# Fitting a minibinder to a bacterial DUF4143 protein

A phenylalanine on a target helix sits at the heart of this site, ringed by binder side chains. The target is a bacterial DUF4143 domain-containing protein, and the 90-residue minibinder meets it mainly through helices 1 and 3.

Target: MGIGPNDLINDLINDLNTFGFLFKTLCIRDLRIFADSLGGEVYHYRDKDGQECYAVIHLRNGKYGLIEIKLGGDKLIEEGVKSLKAMKEKIDTSKINEPSFLMVLTGTGDFAYCRKDGVCVVPIVCLKN

Starting binder: SLLTLEEVIEEFANLPKEFISLAQAIAGGDDELLDEARRVLRRMRRVYRRYFEEGQEFAEEPDAEDARKAKETMAKIIRSAEEILEALEQ

In silico complex, binder last:
């Protein structure tokens, strides 16, 4: 069969997308364990257009946070930050409170930090202890 | 230090991204990049062997189904990259 390099490259891109979904699934499972330890809950959320699943964590004190899950690297972290800010802007504050925190959850990194814009970047390892 | 399965997945994921960029450039005529693509593939294989053939311990024992899915997906990515290099090397 005359499968060319570009077809094979497209197949690899699809396989990598599958890998990204696996990563998000594992991160949400770990996030649920963390939230449960605090007496909170995690919800998946998708807008009416069916775009982008992100996670919402509700805490025991009635506060909640918006979470994006990104494979690391500065570029993907910036994309996550932009996405979280866009989601925050869509919230109808006449019906629900503003989120108490915005977080980008990553797979690697040694420490959590908060950016000067208020978005926290948290490696998954920081939630497991 | 030991890594969790999630950390291994993230560590691995950057390699196929790099490989795709190289493969596209080689397909476009930049044959001098073949050795770099081979090196990236070798790094993918090394991560896979370390965790799924050589028994490297995880920081936490992962769920068996999660580990199986990660292993299968990584292996498929590596096979796809191998096929791409074969096609580019002709």
């Amino acid at each position: 069969m005359g499968i060319g390099p570009n077809d094979l490259i497209n197949d690899l891109i699809n396989d990598l997308n599958t890998f990204g979904f696996l990563f998000k699934t594992l991160c949400i499972r770990d996030l649920r364990i963390f939230a449960d330890s605090l007496g909170g809950e995690v919800y998946h959320y998708r807008d009416k257009d069916g775009q982008e699943c992100y996670a919402v964590i509700h805490l025991r004190n009635g506060k909640y946070g918006l979470i994006e899950i990104k494979l690391g690297g500065d570029k993907l972290i910036e994309e996550g930050v932009k996405s979280l800010k866009a989601m925050k802007e869509k919230i109808d504050t006449s019906k629900i409170n503003e989120p108490s925190f915005l977080m980008v959850l990553t797979g690697t990194g040694d420490f959590a930090y908060c950016r000067k814009d208020g978005v926290c970047v948290v490696p998954i390892v920081c939630l497991k202890n | 230090s030991l890594l969790t399965l999630e950390e291994v997945i993230e560590e691995f994921a950057n390699l196929p991204k790099e490989f795709i960029s190289l493969a596209q450039a080689i397909a476009g005529g930049d044959d001098e990049l073949l050795d770099e693509a081979r090196r990236v593939l070798r790094r993918m294989r090394r991560v896979y062997r370390r965790y799924f053939e050589e028994g490297q311990e995880f920081a936490e024992e992962p769920d068996a189904e999660d580990a199986r899915k990660a292993k299968e997906t990584m292996a498929k990515i590596i096979r796809s990259a191998e096929e791409i290099l074969e096609a580019l090397e002709q």

All structures and binding outcomes here are computed, and none has been measured.

## E6D and E7P

In binder helix 1, Glu6 touches target Leu26 and pairs with Lys128, while Glu7 grazes target Val125. What would you anticipate from E6D with E7P? A predicted decline. No reliable pose emerges; proline may disturb the helix.

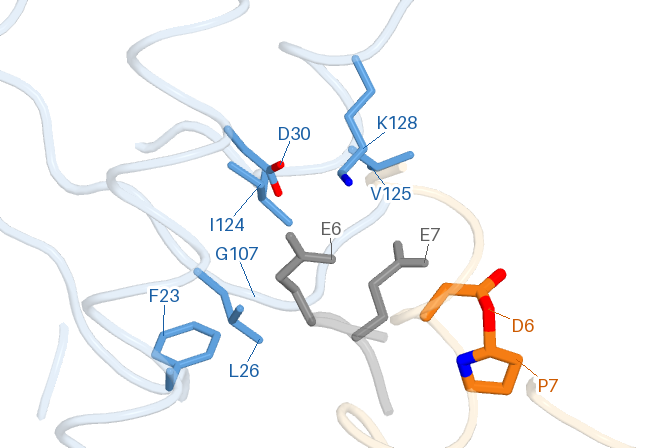
E6D and E7P overlaid on the earlier pose near target Leu26 and Lys128, with old side chains gray, new orange and target residues blue. The close-ups each come from a single predicted structure, whose polar contacts are dashed; only those that persist from model to model count as bonds in the text.

## D63W

The binder's loop residue Asp63 has no lasting target contact. Is binding better after D63W? No, it is predicted to be far worse. The binder finds no dependable placement, and the contacts don't explain why.

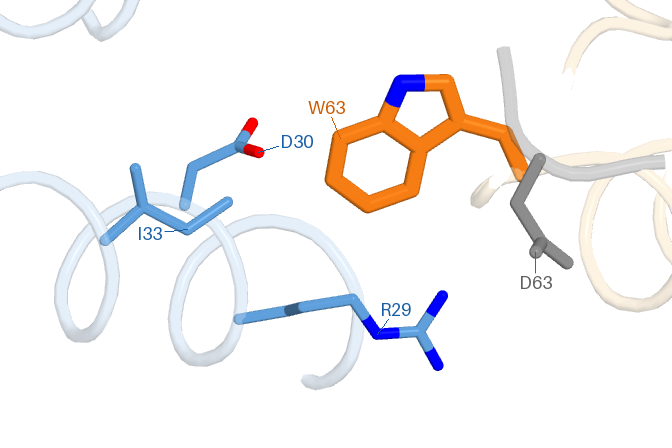
D63W overlaid on the earlier pose near target Arg29, Asp30 and Ile33.

## Q24L, K76A and I77V

Binder Gln24 touches target Ile9, Lys76 pairs with target Asp15, and Ile77 meets target Leu12, Asp15 and Phe19. Would Q24L, K76A and I77V tighten or loosen the grip? Loosen it greatly, in the model, leaving the pose uncertain. Removing charge and trimming packing may both contribute.

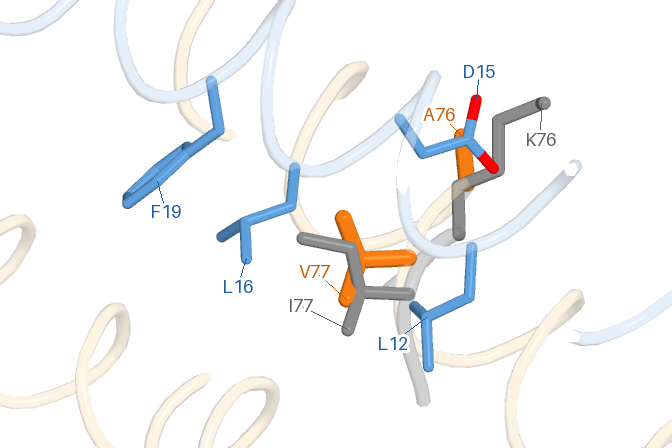
I77V and K76A beside target Leu12, Asp15 and Phe19.

## E6N, E7M and E83D

Binder Glu6 pairs with target Lys128, while Glu7 and Glu83 only skim the target. Would E6N, E7M and E83D hurt the grip? Yes, modelled binding weakens. Neutral Asn6 loses the salt bridge and binder Glu10 loses some hydrogen bonds, both plausible causes.

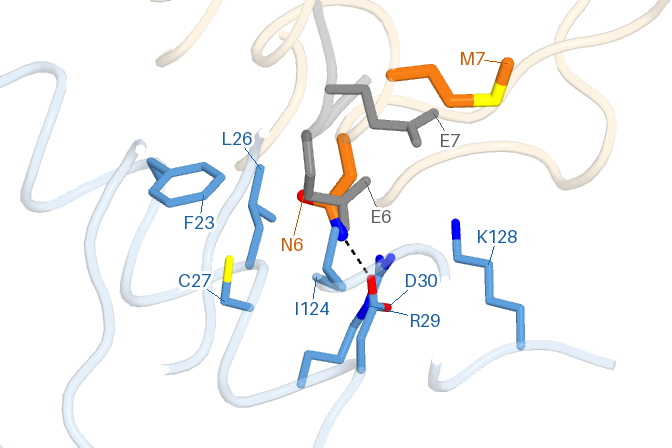
E6N and E7M near target Leu26, Asp30 and Lys128.

## E10S and N14V

In binder helix 1, Glu10 hydrogen-bonds to target loop residues Gly72, Gly107 and Thr108; Asn14 has no steady partner. Is E10S with N14V worth synthesizing for tighter binding? Likely so: predicted binding improves, and this becomes the current lead. Ser10 bonds to the backbone of target Leu71, while Val14 stays unengaged. A smaller residue may fit these loops better, though neither swap is isolated.

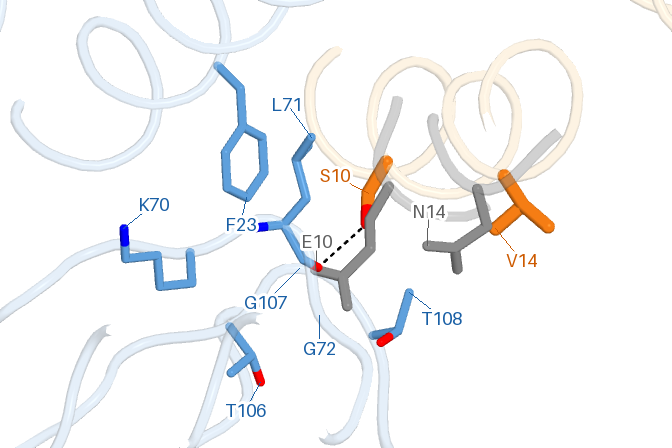
E10S and N14V near target Leu71, Gly107 and Thr108.

## E6M, F12R and A23H

Binder Glu6 pairs with target Lys128, Phe12 rests on target Phe19, and Ala23 on target Ile9. What happens with E6M, F12R and A23H? Predicted binding gets much weaker, with no trustworthy pose. The swaps remove a salt bridge and probably disrupt hydrophobic packing.

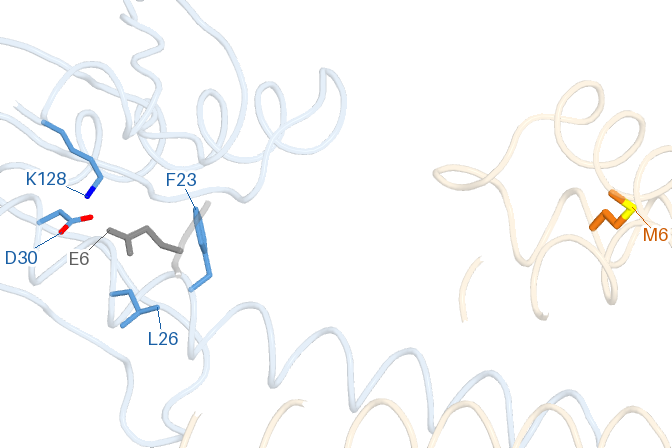
E6M overlaid on the earlier pose near target Leu26 and Lys128.

## S10G and E83D

Binder Ser10 bonds to target Leu71, and Glu83 brushes target Leu8. What would you expect from S10G with E83D? Essentially no predicted change. Both new residues touch the target only lightly, suggesting that serine's hydrogen bond is dispensable. The current lead stays.

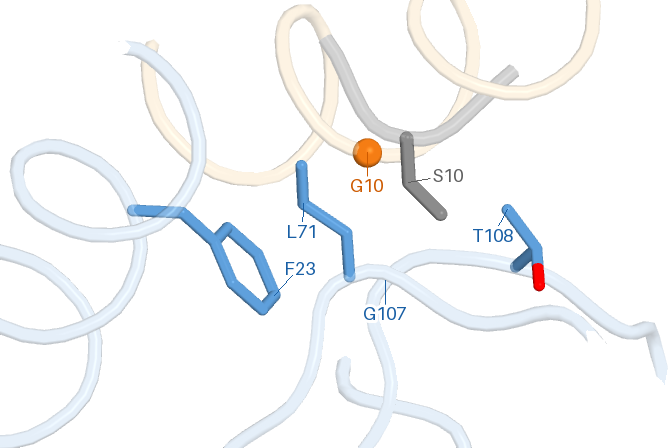
S10G near target Phe23, Leu71 and Gly107.

## E60Y and M74R

The binder's loop residue Glu60 grazes target Lys128, and Met74 lies against target Phe19. Is binding better after E60Y and M74R? No, it is computed to be far worse. The pose is unresolved, but burying arginine's charge could be costly.

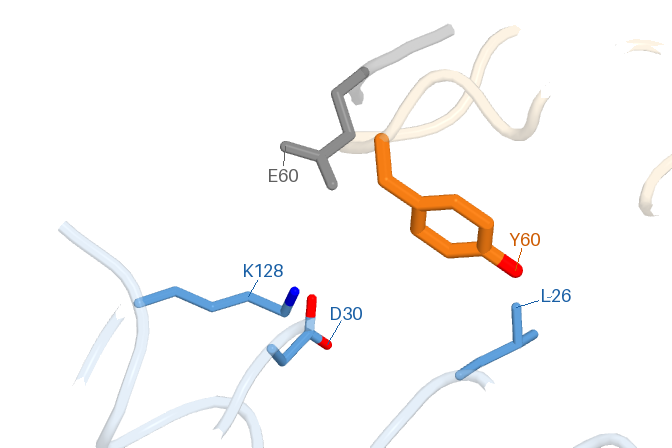
E60Y overlaid on the earlier pose near target Asp30 and Lys128.

## P16T, T73M and S80R

Binder Pro16 touches target Leu16, Thr73 meets target Phe19, and Ser80 hydrogen-bonds to target Asp15. Would P16T, T73M and S80R tighten or loosen the grip? Tighten it, by prediction, and all three join the current lead. Thr16 adds target Leu12, Met73 adds target Leu22, and Arg80 forms salt bridges with target Asp11 and Asp15. Broader packing and complementary charge may share the credit.

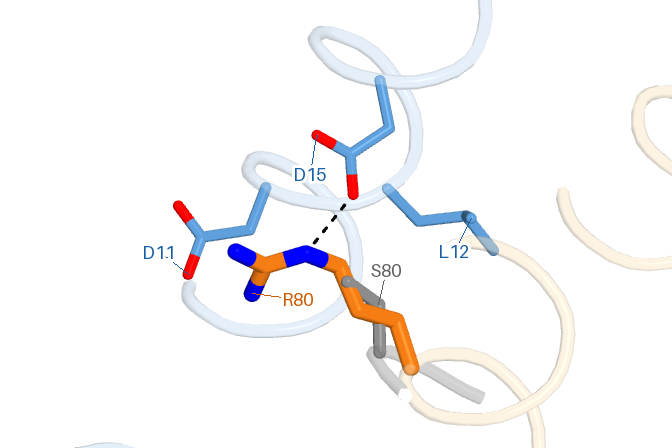
S80R beside target Asp11, Leu12 and Asp15.

## A13G

In binder helix 1, Ala13 sits against target Phe19 and Leu71. Would A13G hurt the grip? No, modelled binding improves, and the swap is kept. Gly13 makes little contact, but binder Leu5 now reaches target Leu26, Val14 meets target Gly72, and Ser10 bonds to the backbone of target Thr108. Losing the methyl group may let the helix settle closer.

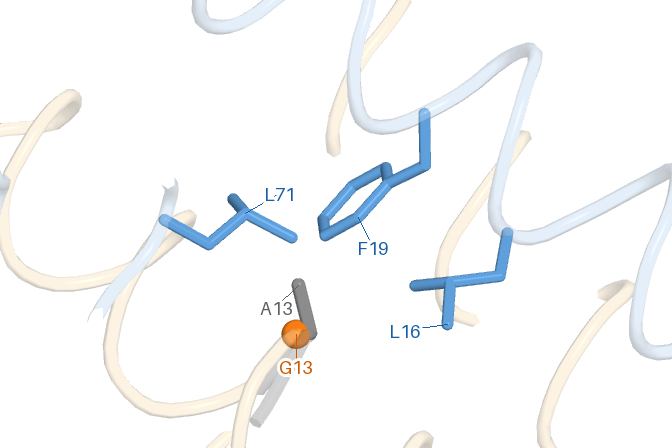
A13G beside target Leu16, Phe19 and Leu71.

## S10K and E60K

Binder Ser10 bonds to the target's loops, and Glu60 now pairs with target Lys128. Is S10K with E60K worth making? No, it is expected to bind far worse. Lys10 touches the loops without those hydrogen bonds, and Lys60 loses contact. Crowding and charge repulsion are plausible reasons.

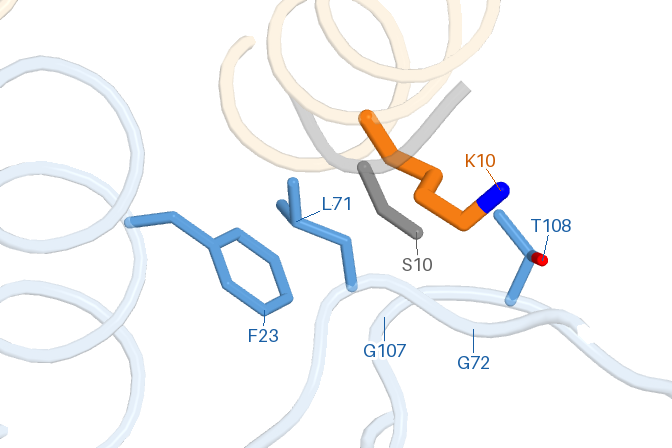
S10K near target Leu71 and Thr108.

## I77W

In binder helix 3, Ile77 nestles among target Leu12, Asp15 and Phe19. What happens with I77W? Computed binding gets much weaker. Trp77 also reaches target Leu16, but binder Lys76 loses its packing against target Asp15, so the ring is probably too bulky.

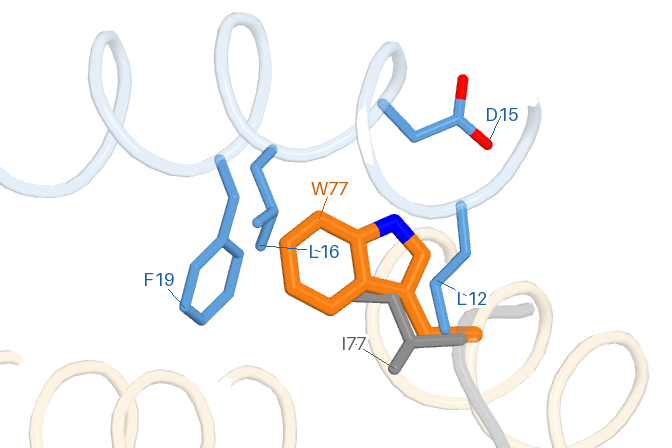
I77W among target Leu12, Asp15, Leu16 and Phe19.

## E7Q and E65D

Binder Glu7 skims target Gly107 and Val125, while Glu65 has no stable contact. What would you anticipate from E7Q with E65D? Essentially no change in the prediction, and neither is kept. Gln7 leans on target Val125 and Asp65 stays free, suggesting that both are peripheral.

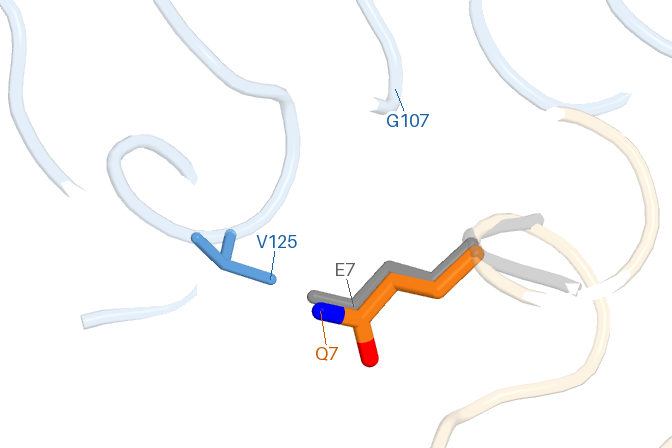
E7Q near target Gly107 and Val125.

## I77M

Binder Ile77 contacts target Leu12, Asp15 and Phe19. Is binding better after I77M? It is predicted to be about the same, so isoleucine stays. Flexible Met77 keeps those partners and apparently fits the space, though binder Leu5 slips off target Leu26.

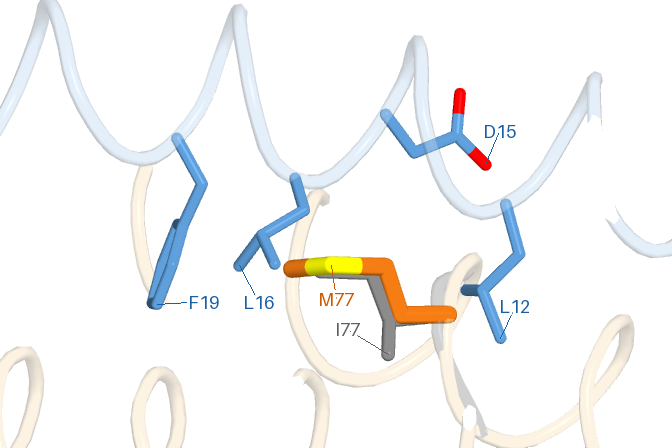
I77M among target Leu12, Asp15 and Phe19.

## E6D, F19I and D66K

Binder Glu6 pairs with target Lys128, the binder's own Phe19 touches target Leu12, and Asp66 pairs with target Arg29. Would E6D, F19I and D66K tighten or loosen the grip? Loosen it sharply, in the model. Asp6 keeps its salt bridge, but Ile19 scarcely reaches target Leu12, and Lys66 faces the target's positive Arg29. Repulsion and thinner packing may both contribute.

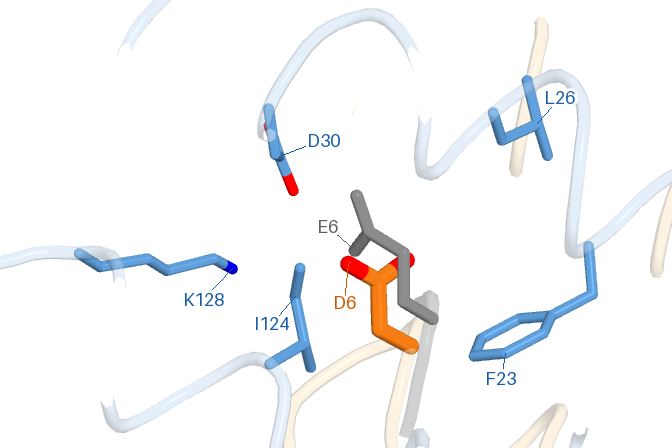
E6D near target Leu26, Asp30 and Lys128.

## E7Q

Binder Glu7 brushes target Gly107 and Val125. Would E7Q alone hurt the grip? No, predicted binding holds steady, and the current lead stays. Gln7 makes only glancing contact, and binder Lys17 leaves target Leu76 at no apparent cost.

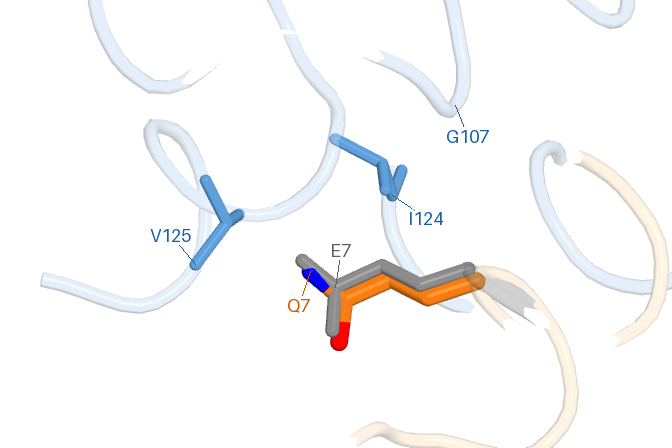
E7Q near target Gly107, Ile124 and Val125.

## T16M, A27Q and R80Y

Binder Thr16 touches target Leu12 and Leu16, Ala27 grazes target Asn6, and Arg80 pairs with target Asp11 and Asp15. Is a variant with T16M, A27Q and R80Y worth synthesizing? No, this trial predicts far worse binding. Met16 and Gln27 add packing, but Tyr80 cannot form salt bridges, and binder Glu6 loses its own with target Lys128. The lost charge pairs may outweigh the gains.

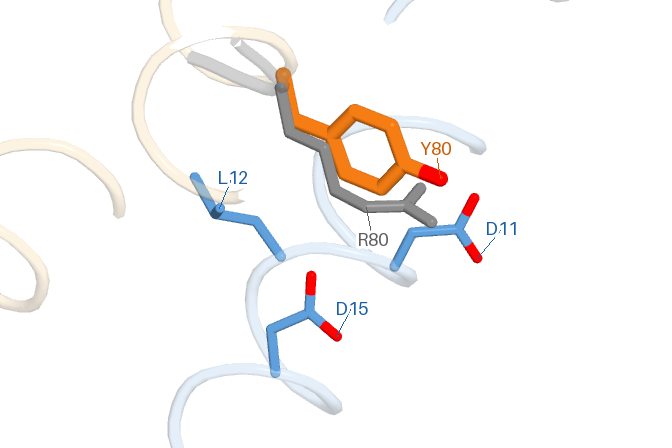
R80Y beside target Asp11, Leu12 and Asp15.

## What the target wants

The best design carries E10S, A13G, N14V, P16T, T73M and S80R. It has a confidently modelled interface and is predicted to bind far better than the start.

Its sequence: SLLTLEEVISEFGVLTKEFISLAQAIAGGDDELLDEARRVLRRMRRVYRRYFEEGQEFAEEPDAEDARKAKEMMAKIIRRAEEILEALEQ

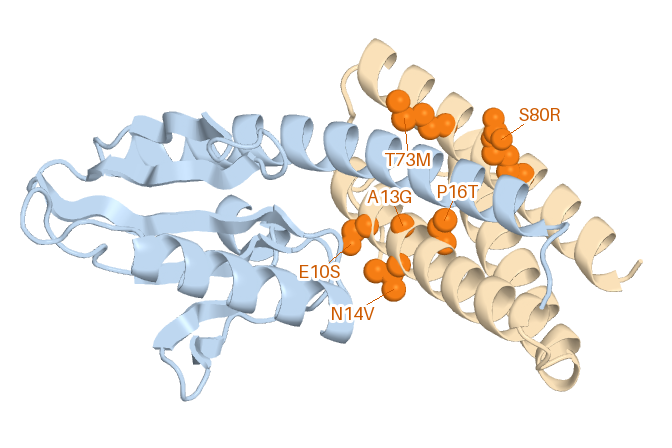
The whole complex, with the target pale blue, the binder pale orange and changed side chains as orange spheres.

The predictions favor a hydrophobic face: binder Ile9, Phe12, Met73, Met74 and Ile77 around target Phe19, and binder Phe19, Ile20 and Ile84 against target Leu12. They also favor small residues near the target's loops, with serine or glycine at binder position 10 and glycine at 13. Position 77 accepts isoleucine or methionine.

Around that face, they favor complementary charges: binder Lys76 and Arg80 toward the target's Asp11 and Asp15 patch, binder Glu6 and Glu60 toward target Lys128, and binder Asp66 toward target Arg29. Grouped swaps suggest avoiding removal or reversal of these charges, or arginine beside target Phe19. Single swaps argue more directly against tryptophan at binder positions 63 and 77.